A binder for this site on PTS sugar transporter subunit IIB, from Lachnospiraceae, faces a mixed chemical problem. A helix displays aromatic and aliphatic side chains, which are costly to leave in water. Beside it lie loops and polar groups, which are costly to bury without a hydrogen-bonding partner. The binder here is a 90-residue helical miniprotein. All structures are models, so read every effect on binding as a prediction and none as a measurement.

Target sequence: MIRLLRVDDSFLYGKKALLWINATRAKVIVLIDNGLRFDYFAQSLLTMACPPQAELVFLDVEEARAAAGQYRNSREPVLMVAGSFSQLLGLSPSLEGVVRVNVGSVRESSSDELQALKKLREQDMEFEICDLPEDVPVRLE

Starting binder: MKNKKKFEKFVDEFEKELREESKNPKIVEELIKYMKNPELFFTPEFLKALKKLIKNDEKLQKKLYKIFKKKIKYMRDYFQEYLEEEYFKQ

Modelled complex:
Amino acid sequence: MIRLLRVDDSFLYGKKALLWINATRAKVIVLIDNGLRFDYFAQSLLTMACPPQAELVFLDVEEARAAAGQYRNSREPVLMVAGSFSQLLGLSPSLEGVVRVNVGSVRESSSDELQALKKLREQDMEFEICDLPEDVPVRLE
Amino acid sequence: MKNKKKFEKFVDEFEKELREESKNPKIVEELIKYMKNPELFFTPEFLKALKKLIKNDEKLQKKLYKIFKKKIKYMRDYFQEYLEEEYFKQ
């Protein structure tokens, strides 16, 4: 099952990996970003930050669409992080039943990102800003 | 402990390659400061500085990536040990 779906262009660098994986008890971590998919230095840093009991998977958007049913139906807890709202929108048809989305508080959104967010909200997805698990969540209106 | 010593050897090897191969000593000093502090090493800021340094330097990029691949397990073991002690050990 997808225990948490997150949008965060900083993914799980540094302490975010340990804190979020511990909070979700995730066994499978899926990082979805067309740029990150082929960025081996970034993948190396993210792999180094990932606790050894969790499996880290790097997918582009098309790969994530194809695999979404597998992760939704997984017996192992899945933490899924998309790098942007646009990329989440690209895979959202495959995310049936996932309605809650957690958002990192890192960057101002472009007009394309705001439009993607609007379309996701029209699909009844609910968004809350929470950068670290200990933060008080703030609903995104 | 054992993982800290292995991590320090990795940092020394990485630093050696940076100083020998790079043409931008200011960025090299910044990266080394990041690598010697676990709170800074695994950050987007470190990655941004590293990519700036290796931009248009395919030889350096290949050498540094080879070091990463070779030592990734030891670096992960140290970093996990550090984080457990810092954030979860009471």
């Amino acid at each position: 099952m997808i225990r948490l779906l997150r949008v965060d262009d900083s993914f799980l660098y540094g302490k975010k990996a340990l804190l979020w994986i511990n909070a979700t008890r995730a066994k499978v971590i899926v990082l979805i970003d067309n740029g990150l998919r082929f960025d081996y230095f970034a993948q190396s840093l993210l792999t180094m930050a990932c606790p050894p009991q969790a499996e880290l998977v790097f997918l582009d958007v098309e790969e994530a669409r194809a695999a979404a049913g597998q992760y939704r139906n997984s017996r192992e807890p899945v933490l899924m992080v998309a790098g942007s709202f646009s990329q989440l929108l690209g895979l959202s048809p495959s995310l049936e039943g996932v309605v809650r989305v957690n958002v990192g508080s890192v960057r101002e959104s472009s007009s394309d990102e705001l439009q993607a967010l609007k379309k996701l909200r029209e699909q009844d997805m609910e968004f809350e800003i929470c950068d670290l698990p200990e933060d008080v969540p703030v609903r995104l209106e | 402990m054992k993982n800290k010593k292995k991590f320090e050897k990795f940092v020394d090897e990485f630093e050696k390659e940076l100083r020998e191969e790079s043409k931008n000593p200011k960025i090299v000093e910044e990266l080394i400061k990041y690598m010697k502090n676990p709170e800074l090493f695994f950050t987007p800021e470190f990655l941004k500085a590293l990519k700036k340094l290796i931009k248009n330097d395919e030889k350096l990029q290949k050498k540094l990536y080879k070091i990463f691949k070779k030592k990734i397990k030891y670096m992960r073991d140290y970093f996990q040990e550090y984080l457990e002690e810092e954030y979860f050990k009471q």

At the outset, binder helices 3 and 4 cover the target's F41, L45 and M48, and the far end of helix 4 reaches the target's K15, L18 and N22. In the loop before helix 3, binder F42 makes a backbone-to-backbone hydrogen bond with target G14. Both chains have an F41, so watch which is meant. Every change is made in the binder, and each trial is built on and compared with the best design so far, called the reference.

Trial 1 makes F68L and F79Y in helix 4. F68 lies against the target's F41, L45 and M48, and F79 against its G14 and A49. Computationally, this binder performs comparably to the reference, which stays. L68 trades target L45 for S44, while Y79 keeps its contacts and adds a hydrogen bond to the target's K15 backbone. A new hydrogen bond need not pay, perhaps because its partners must first give up water.

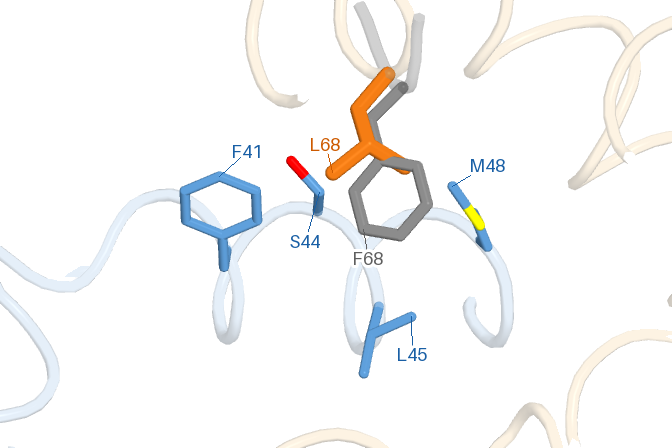
F68L beside target F41, S44, L45 and M48, with the old side chain gray, the new one orange and target residues blue. These views use one predicted model apiece and draw its polar contacts as dashes; a bond that most other predictions lack is treated as absent in the text.

Trial 2 makes M75L, at a helix 4 position resting on target M48. Once this change is made, the binder is expected to grip more loosely than the reference. L75 still reaches M48, but the hydrogen bonds from binder F42 to target G14 and from binder Q80 to target A49 disappear. Branched leucine may fit less easily than flexible methionine, disturbing contacts elsewhere.

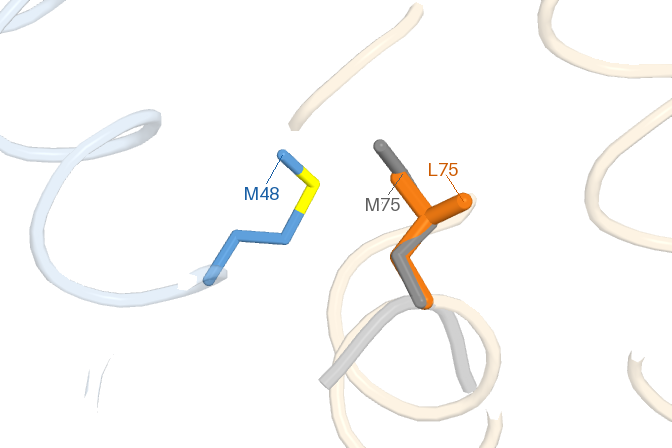
M75L beside target M48.

Trial 3 combines R76M and F88M in helix 4. R76 leans on the target's M48 and P52, and F88 on its L18 and N22. Against the reference, the computed outcome is strongly negative for binding. The model cannot place the binder reliably, so there are no contacts to interpret, and neither change can be singled out.

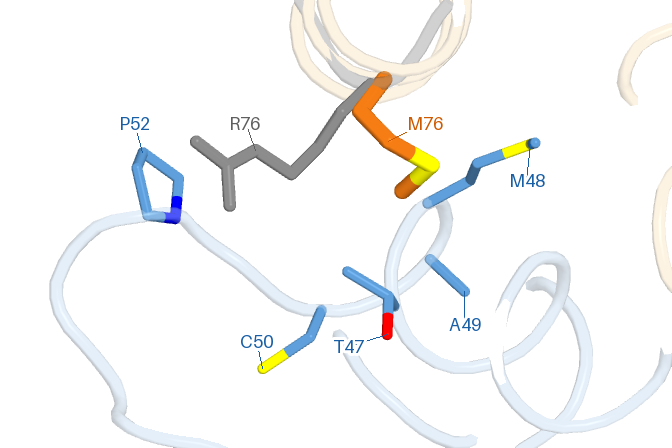
R76M laid onto the earlier design's pose, near target T47, M48, A49, C50 and P52.

Trial 4 pairs L50I in helix 3 with Y87N in helix 4. L50 touches target F41, and Y87 touches target K15. In this model, the pair appears to leave the binder no better or worse at binding, and it is not kept. I50 stays on target F41, while N87 finds no lasting partner. The binder loses its hydrogen bond to target G14 but gains one from its own F41 backbone to target Y13, which may compensate.

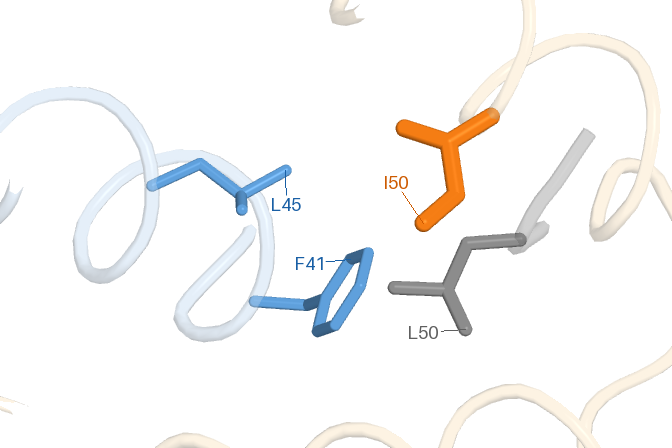
L50I beside target F41 and L45.

Trial 5 makes R76E and F79M, replacing the arginine on the target's M48 and P52 and the ring on its G14 and A49. With these changes, the predicted hold on the target loosens sharply, and no dependable pose emerges. A negative charge could be unwelcome near the backbone carbonyls at the end of the target helix, but the loss of the ring might equally be responsible.

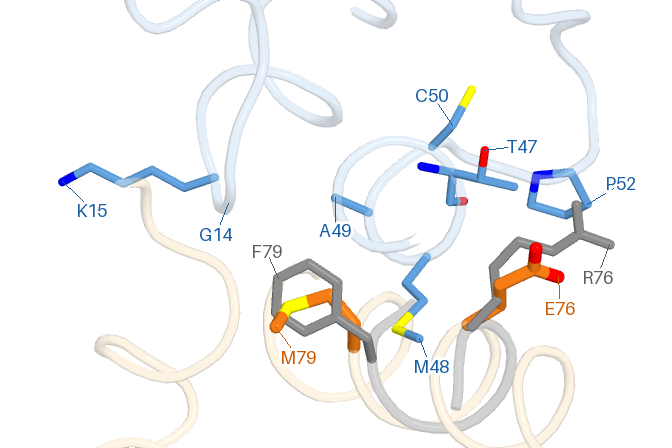
R76E and F79M near target G14, K15, T47, M48, A49, C50 and P52.

Trial 6 makes R76G alone, removing the side chain that meets the target's M48 and P52. Compared with the reference, this produces equivalent predicted binding, so arginine stays. G76 only grazes M48. Arginine therefore seems dispensable in this design, and its absence alone cannot explain trials 3 and 5. The incoming residues or the accompanying changes are likelier causes.

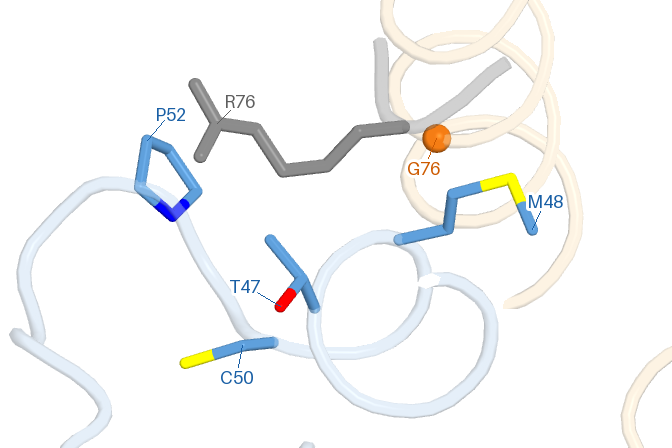
R76G near target T47, M48, C50 and P52.

Trial 7 makes L83F, where helix 4 meets the target's K15 and L18. Computationally, the binder carrying it is on a par with the reference, which is retained. F83 shifts to target G14, while binder F79 loses target G14 and A49. The larger ring seems mainly to take over its neighbor's place.

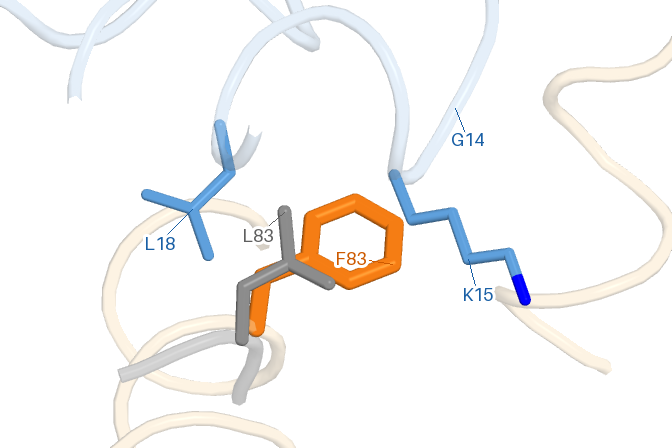
L83F beside target G14, K15 and L18.

Trial 8 makes F42L in the binder's loop. F42 bonds through its backbone to target G14 and sets its ring against target M48. Once this change is made, the binder is predicted to grip far more tightly, and it becomes the reference. L42 preserves the hydrogen bond and nestles among the target's L45, M48 and A49. Binder F79 moves onto M48, and binder R76 gains a hydrogen bond to the target's T47 backbone. The likely lesson is shape: compact leucine fits this hydrophobic spot better than a broad, flat ring.

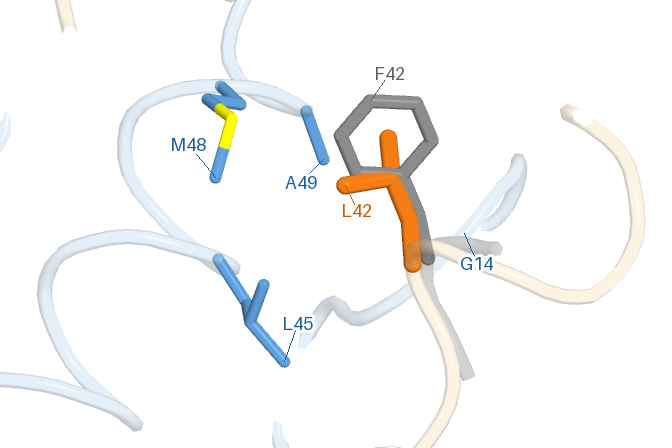
F42L beside target G14, L45, M48 and A49.

Trial 9 makes F79N, replacing the ring that now covers target M48. Against the new reference, the computed outcome is negative for binding. N79 makes only glancing contact with the target's M48 and A49, and binder Q80 loses its hydrogen bonds to the target backbone from M48 to C50. A short polar amide is probably a poor cover for methionine.

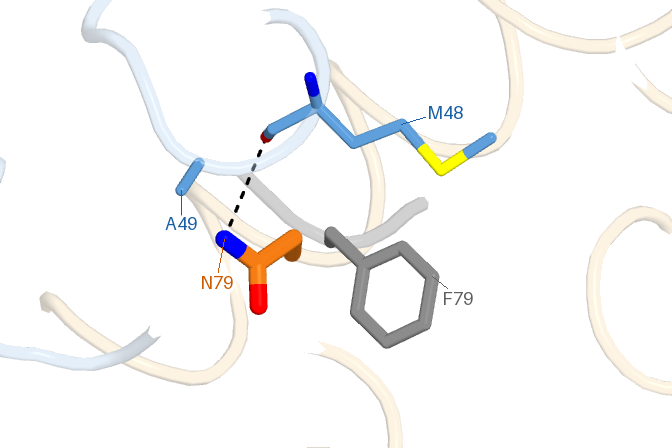
F79N beside target M48 and A49.

Trial 10 combines K26E in helix 2 with Q80Y in helix 4. K26 has no regular contact with the target, whereas Q80 makes those backbone hydrogen bonds and touches the target's P51 and P52. In this model, the pair appears to leave the binder better at binding, and both changes carry forward. E26 remains off the interface. Y80 gives up the backbone bonds and spreads over the target's L18, P51, P52 and Q53, while binder R76 gains a bond to the target's A54 backbone. Aromatic rings pack well against proline, making tyrosine the plausible contributor, though it is not tested alone.

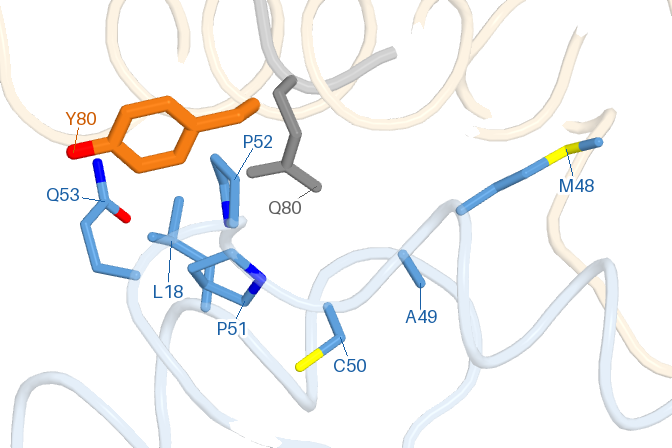
Q80Y among target L18, M48, A49, C50, P51, P52 and Q53.

Trial 11 makes I54V in helix 3 and Y65L in helix 4. Both original residues touch target F41, and Y65 also touches target Y40. With these changes, the predicted hold is essentially unchanged, and the reference stands. V54 nearly loses target F41, but L65 keeps both aromatic partners and binder Q61 gains contact with the F41 ring. This edge of the interface seems to tolerate smaller hydrophobic residues.

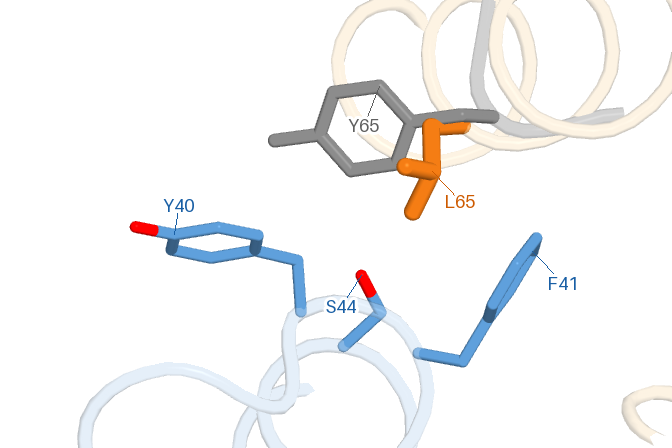
Y65L beside target Y40, F41 and S44.

Trial 12 pairs F46D in helix 3 with Y65F. F46 rests on target L45, and Y65 on the target's Y40 and F41. Compared with the reference, the pair produces much looser predicted binding, with no trustworthy arrangement of the chains. Since position 65 has just tolerated losing its hydroxyl and ring, suspicion falls on aspartate, which would put a charge against leucine.

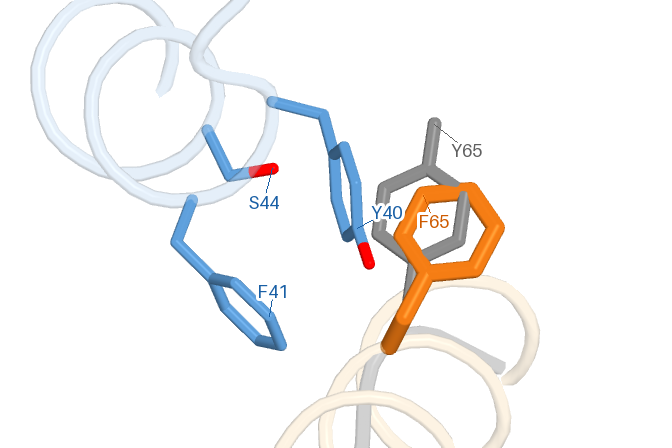
Y65F laid onto the earlier design's pose, near target Y40, F41 and S44.

Trial 13 makes F10Y in helix 1 and Y87P in helix 4. F10 just brushes target M48, and Y87 lies against target K15. Computationally, this binder compares very unfavorably with the reference, and its position on the target is uncertain. Trial 4 suggests that the Y87 contact is expendable, but proline also removes a backbone NH and can distort a helix. The added hydroxyl at position 10 could be at fault too.

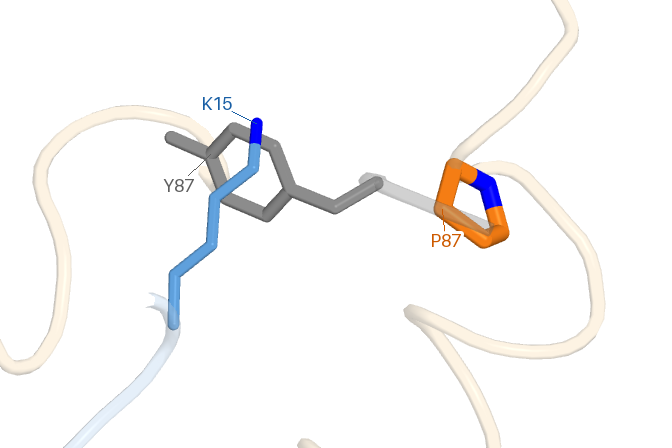
Y87P near target K15.

Trial 14 makes F41L in the binder's loop and L47I in helix 3. Binder F41 only skims target L45, while L47 sits among the target's F41, A42 and L45. Once these changes are made, the binder is expected to grip far more loosely. The pose shifts: L41 has no stable partner, I47 touches the target's Y13 and L45, and binder L42 loses the target's L45 and M48. Isoleucine branches closer to the backbone than leucine and may seat helix 3 differently, though the loop change could contribute.

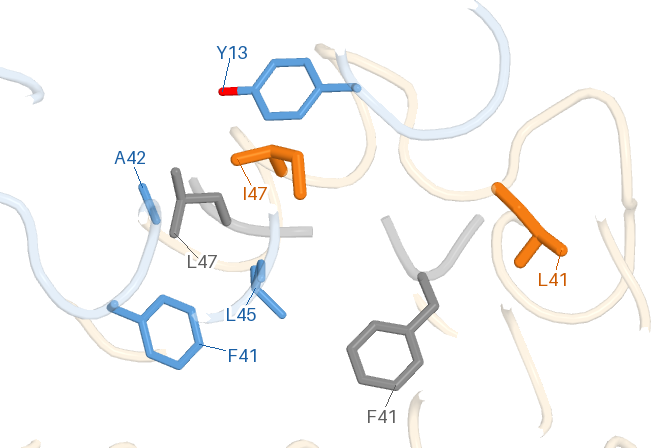
L47I and F41L near target Y13, F41, A42 and L45.

Trial 15 combines F68I and F88L in helix 4. F68 spans the target's F41, S44, L45 and M48, and F88 its L18, L19 and N22. Against the reference, the computed outcome is positive for binding, and this design takes over as the reference. I68 keeps only target F41 and S44, L88 keeps target L18 and N22, and binder Q61 gains target F41. Smaller side chains might let the helix settle more comfortably, but the contacts do not explain the gain or show which change supplies it.

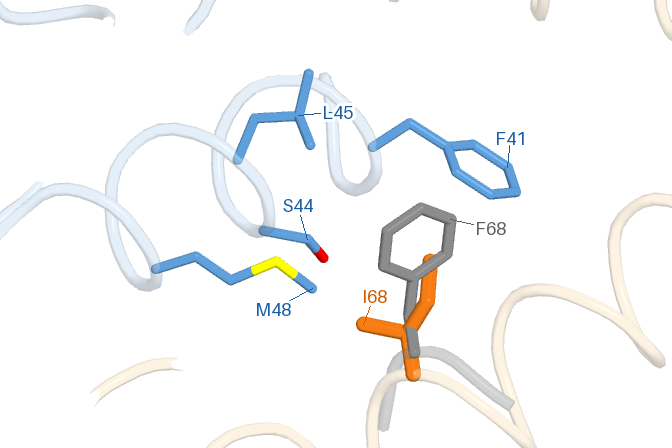
F68I beside target F41, S44, L45 and M48.

Trial 16 makes L42M and L83S. L42 bonds to target G14 and fits against the target's M48 and A49, while L83 lies at the fringe of the target's G14, L18 and A49. In this model, the pair appears to leave the binder worse at binding. S83 touches target L18, but M42 merely touches G14, without the hydrogen bond or the other packing. This suggests that position 42 needs leucine's shape as well as its hydrophobicity, although serine may share the blame.

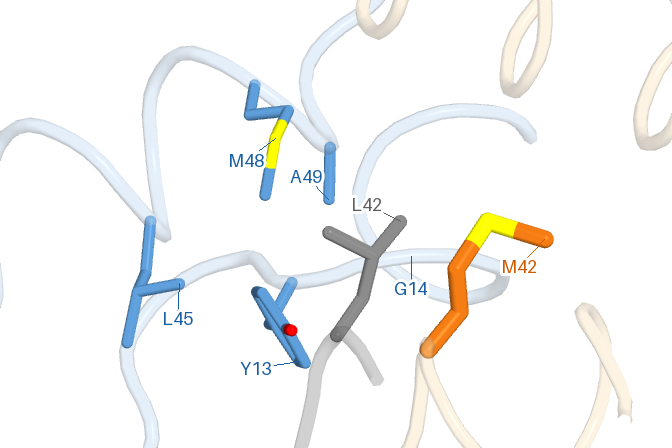
L42M near target Y13, G14, L45, M48 and A49.

Trial 17 pairs L42F with L50V. L42 again starts on the target's G14, M48 and A49, and L50 on target F41. With these changes, the modeled hold loosens greatly. F42 touches G14 and A49 but lacks the hydrogen bond and the M48 contact. V50 still reaches target F41, while binder L47 no longer does. The result agrees with the preference for leucine in trial 8, though the shorter valine may add to the loss.

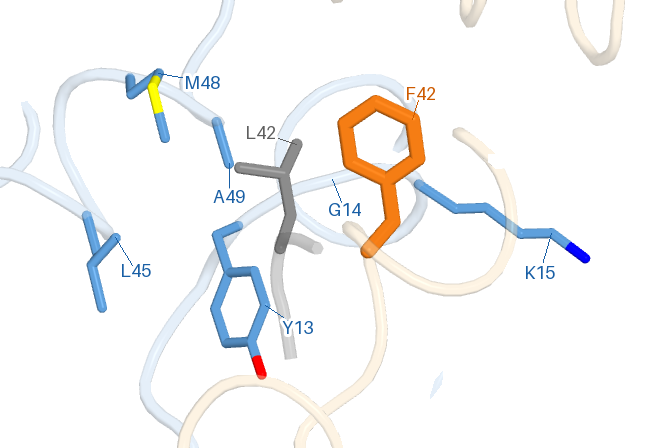
L42F near target Y13, G14, K15, L45, M48 and A49.

Trial 18 makes L47I together with L64Y in helix 4. L47 contacts the target's F41, A42 and L45, and L64 also meets target F41. Compared with the reference, the pair produces far looser predicted binding. Y64 makes no persistent contact, I47 again turns to the target's Y13 and L45, and binder F46 again loses L45. A salt bridge from binder E39 to target K15, also present in trial 14, does not make up the loss. The repeated pattern implicates isoleucine, without isolating it.

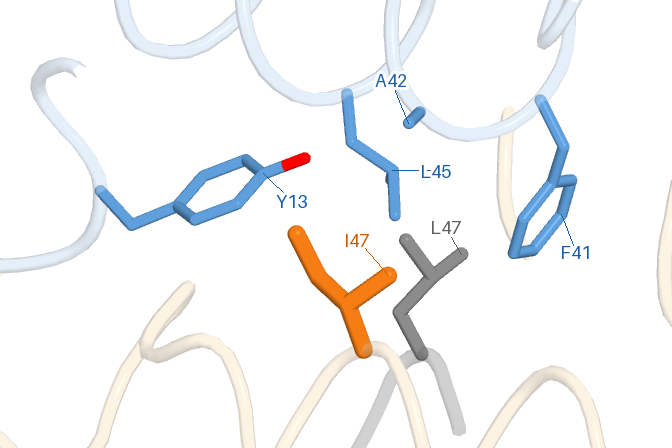
L47I near target Y13, F41, A42 and L45.

Trial 19 combines K5E in helix 1 with M75I. K5 has no consistent target partner, and M75 rests on target M48. Computationally, this binder compares very poorly with the reference. E5 stays clear of the target and I75 still touches M48, but the bond from binder L42 to target G14 is lost, as are the contacts of binder F46 with target L45 and binder L47 with target F41. As in trial 2, branching at position 75 seems to unsettle the interface, though an effect of K5E cannot be excluded.

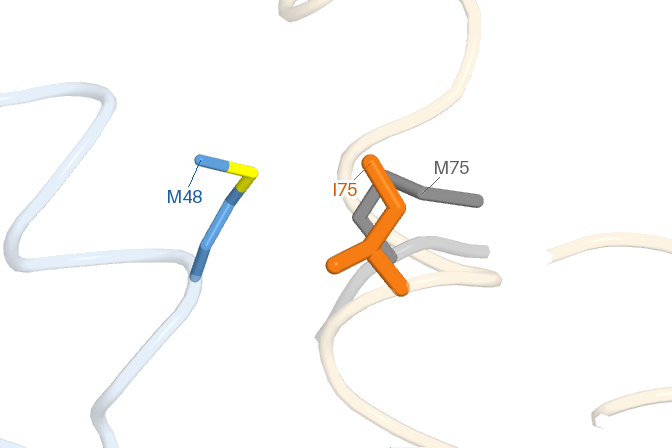
M75I beside target M48.

The best design overall comes from trial 15. It carries K26E, F42L, F68I, Q80Y and F88L, has a confidently modeled interface, and is predicted to bind far better than the starting binder.

Final binder: MKNKKKFEKFVDEFEKELREESKNPEIVEELIKYMKNPELFLTPEFLKALKKLIKNDEKLQKKLYKIIKKKIKYMRDYFYEYLEEEYLKQ

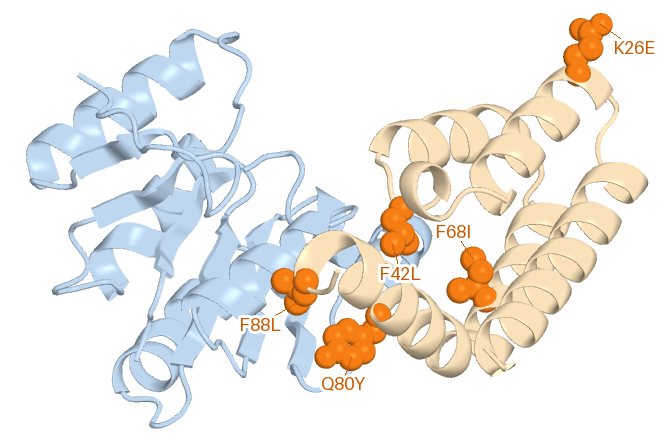
The final complex, with the target pale blue, the binder pale orange and the side chains that differ from the start shown as orange spheres.

For this target, the predictions favor well-shaped hydrophobic cover over the target's F41, L45 and M48. The clearest preference is leucine at binder position 42, against target M48 and A49, with its backbone bonded to target G14. Target M48 also appears to want flexible methionine at binder position 75 and an aromatic ring at 79. Binder F46 and L47 cover target L45, and binder L47, L50, I54 and L64 gather around target F41. Tyrosine at binder position 80, over the target's P51 and P52, and the aliphatic pair I68 and L88 are also favored, though each comes from a combined change. Binder positions 54, 65 and 83 look more forgiving.

The predictions argue against phenylalanine or methionine at binder position 42, branched side chains at 75 and a small polar residue at 79. On less direct evidence, they also disfavor isoleucine at 47, acidic residues at 46 or 76, and proline at 87. Throughout, they favor side chains that let the binder's loop and helices sit on the target together, and a new hydrogen bond or salt bridge is no guarantee of tighter predicted binding.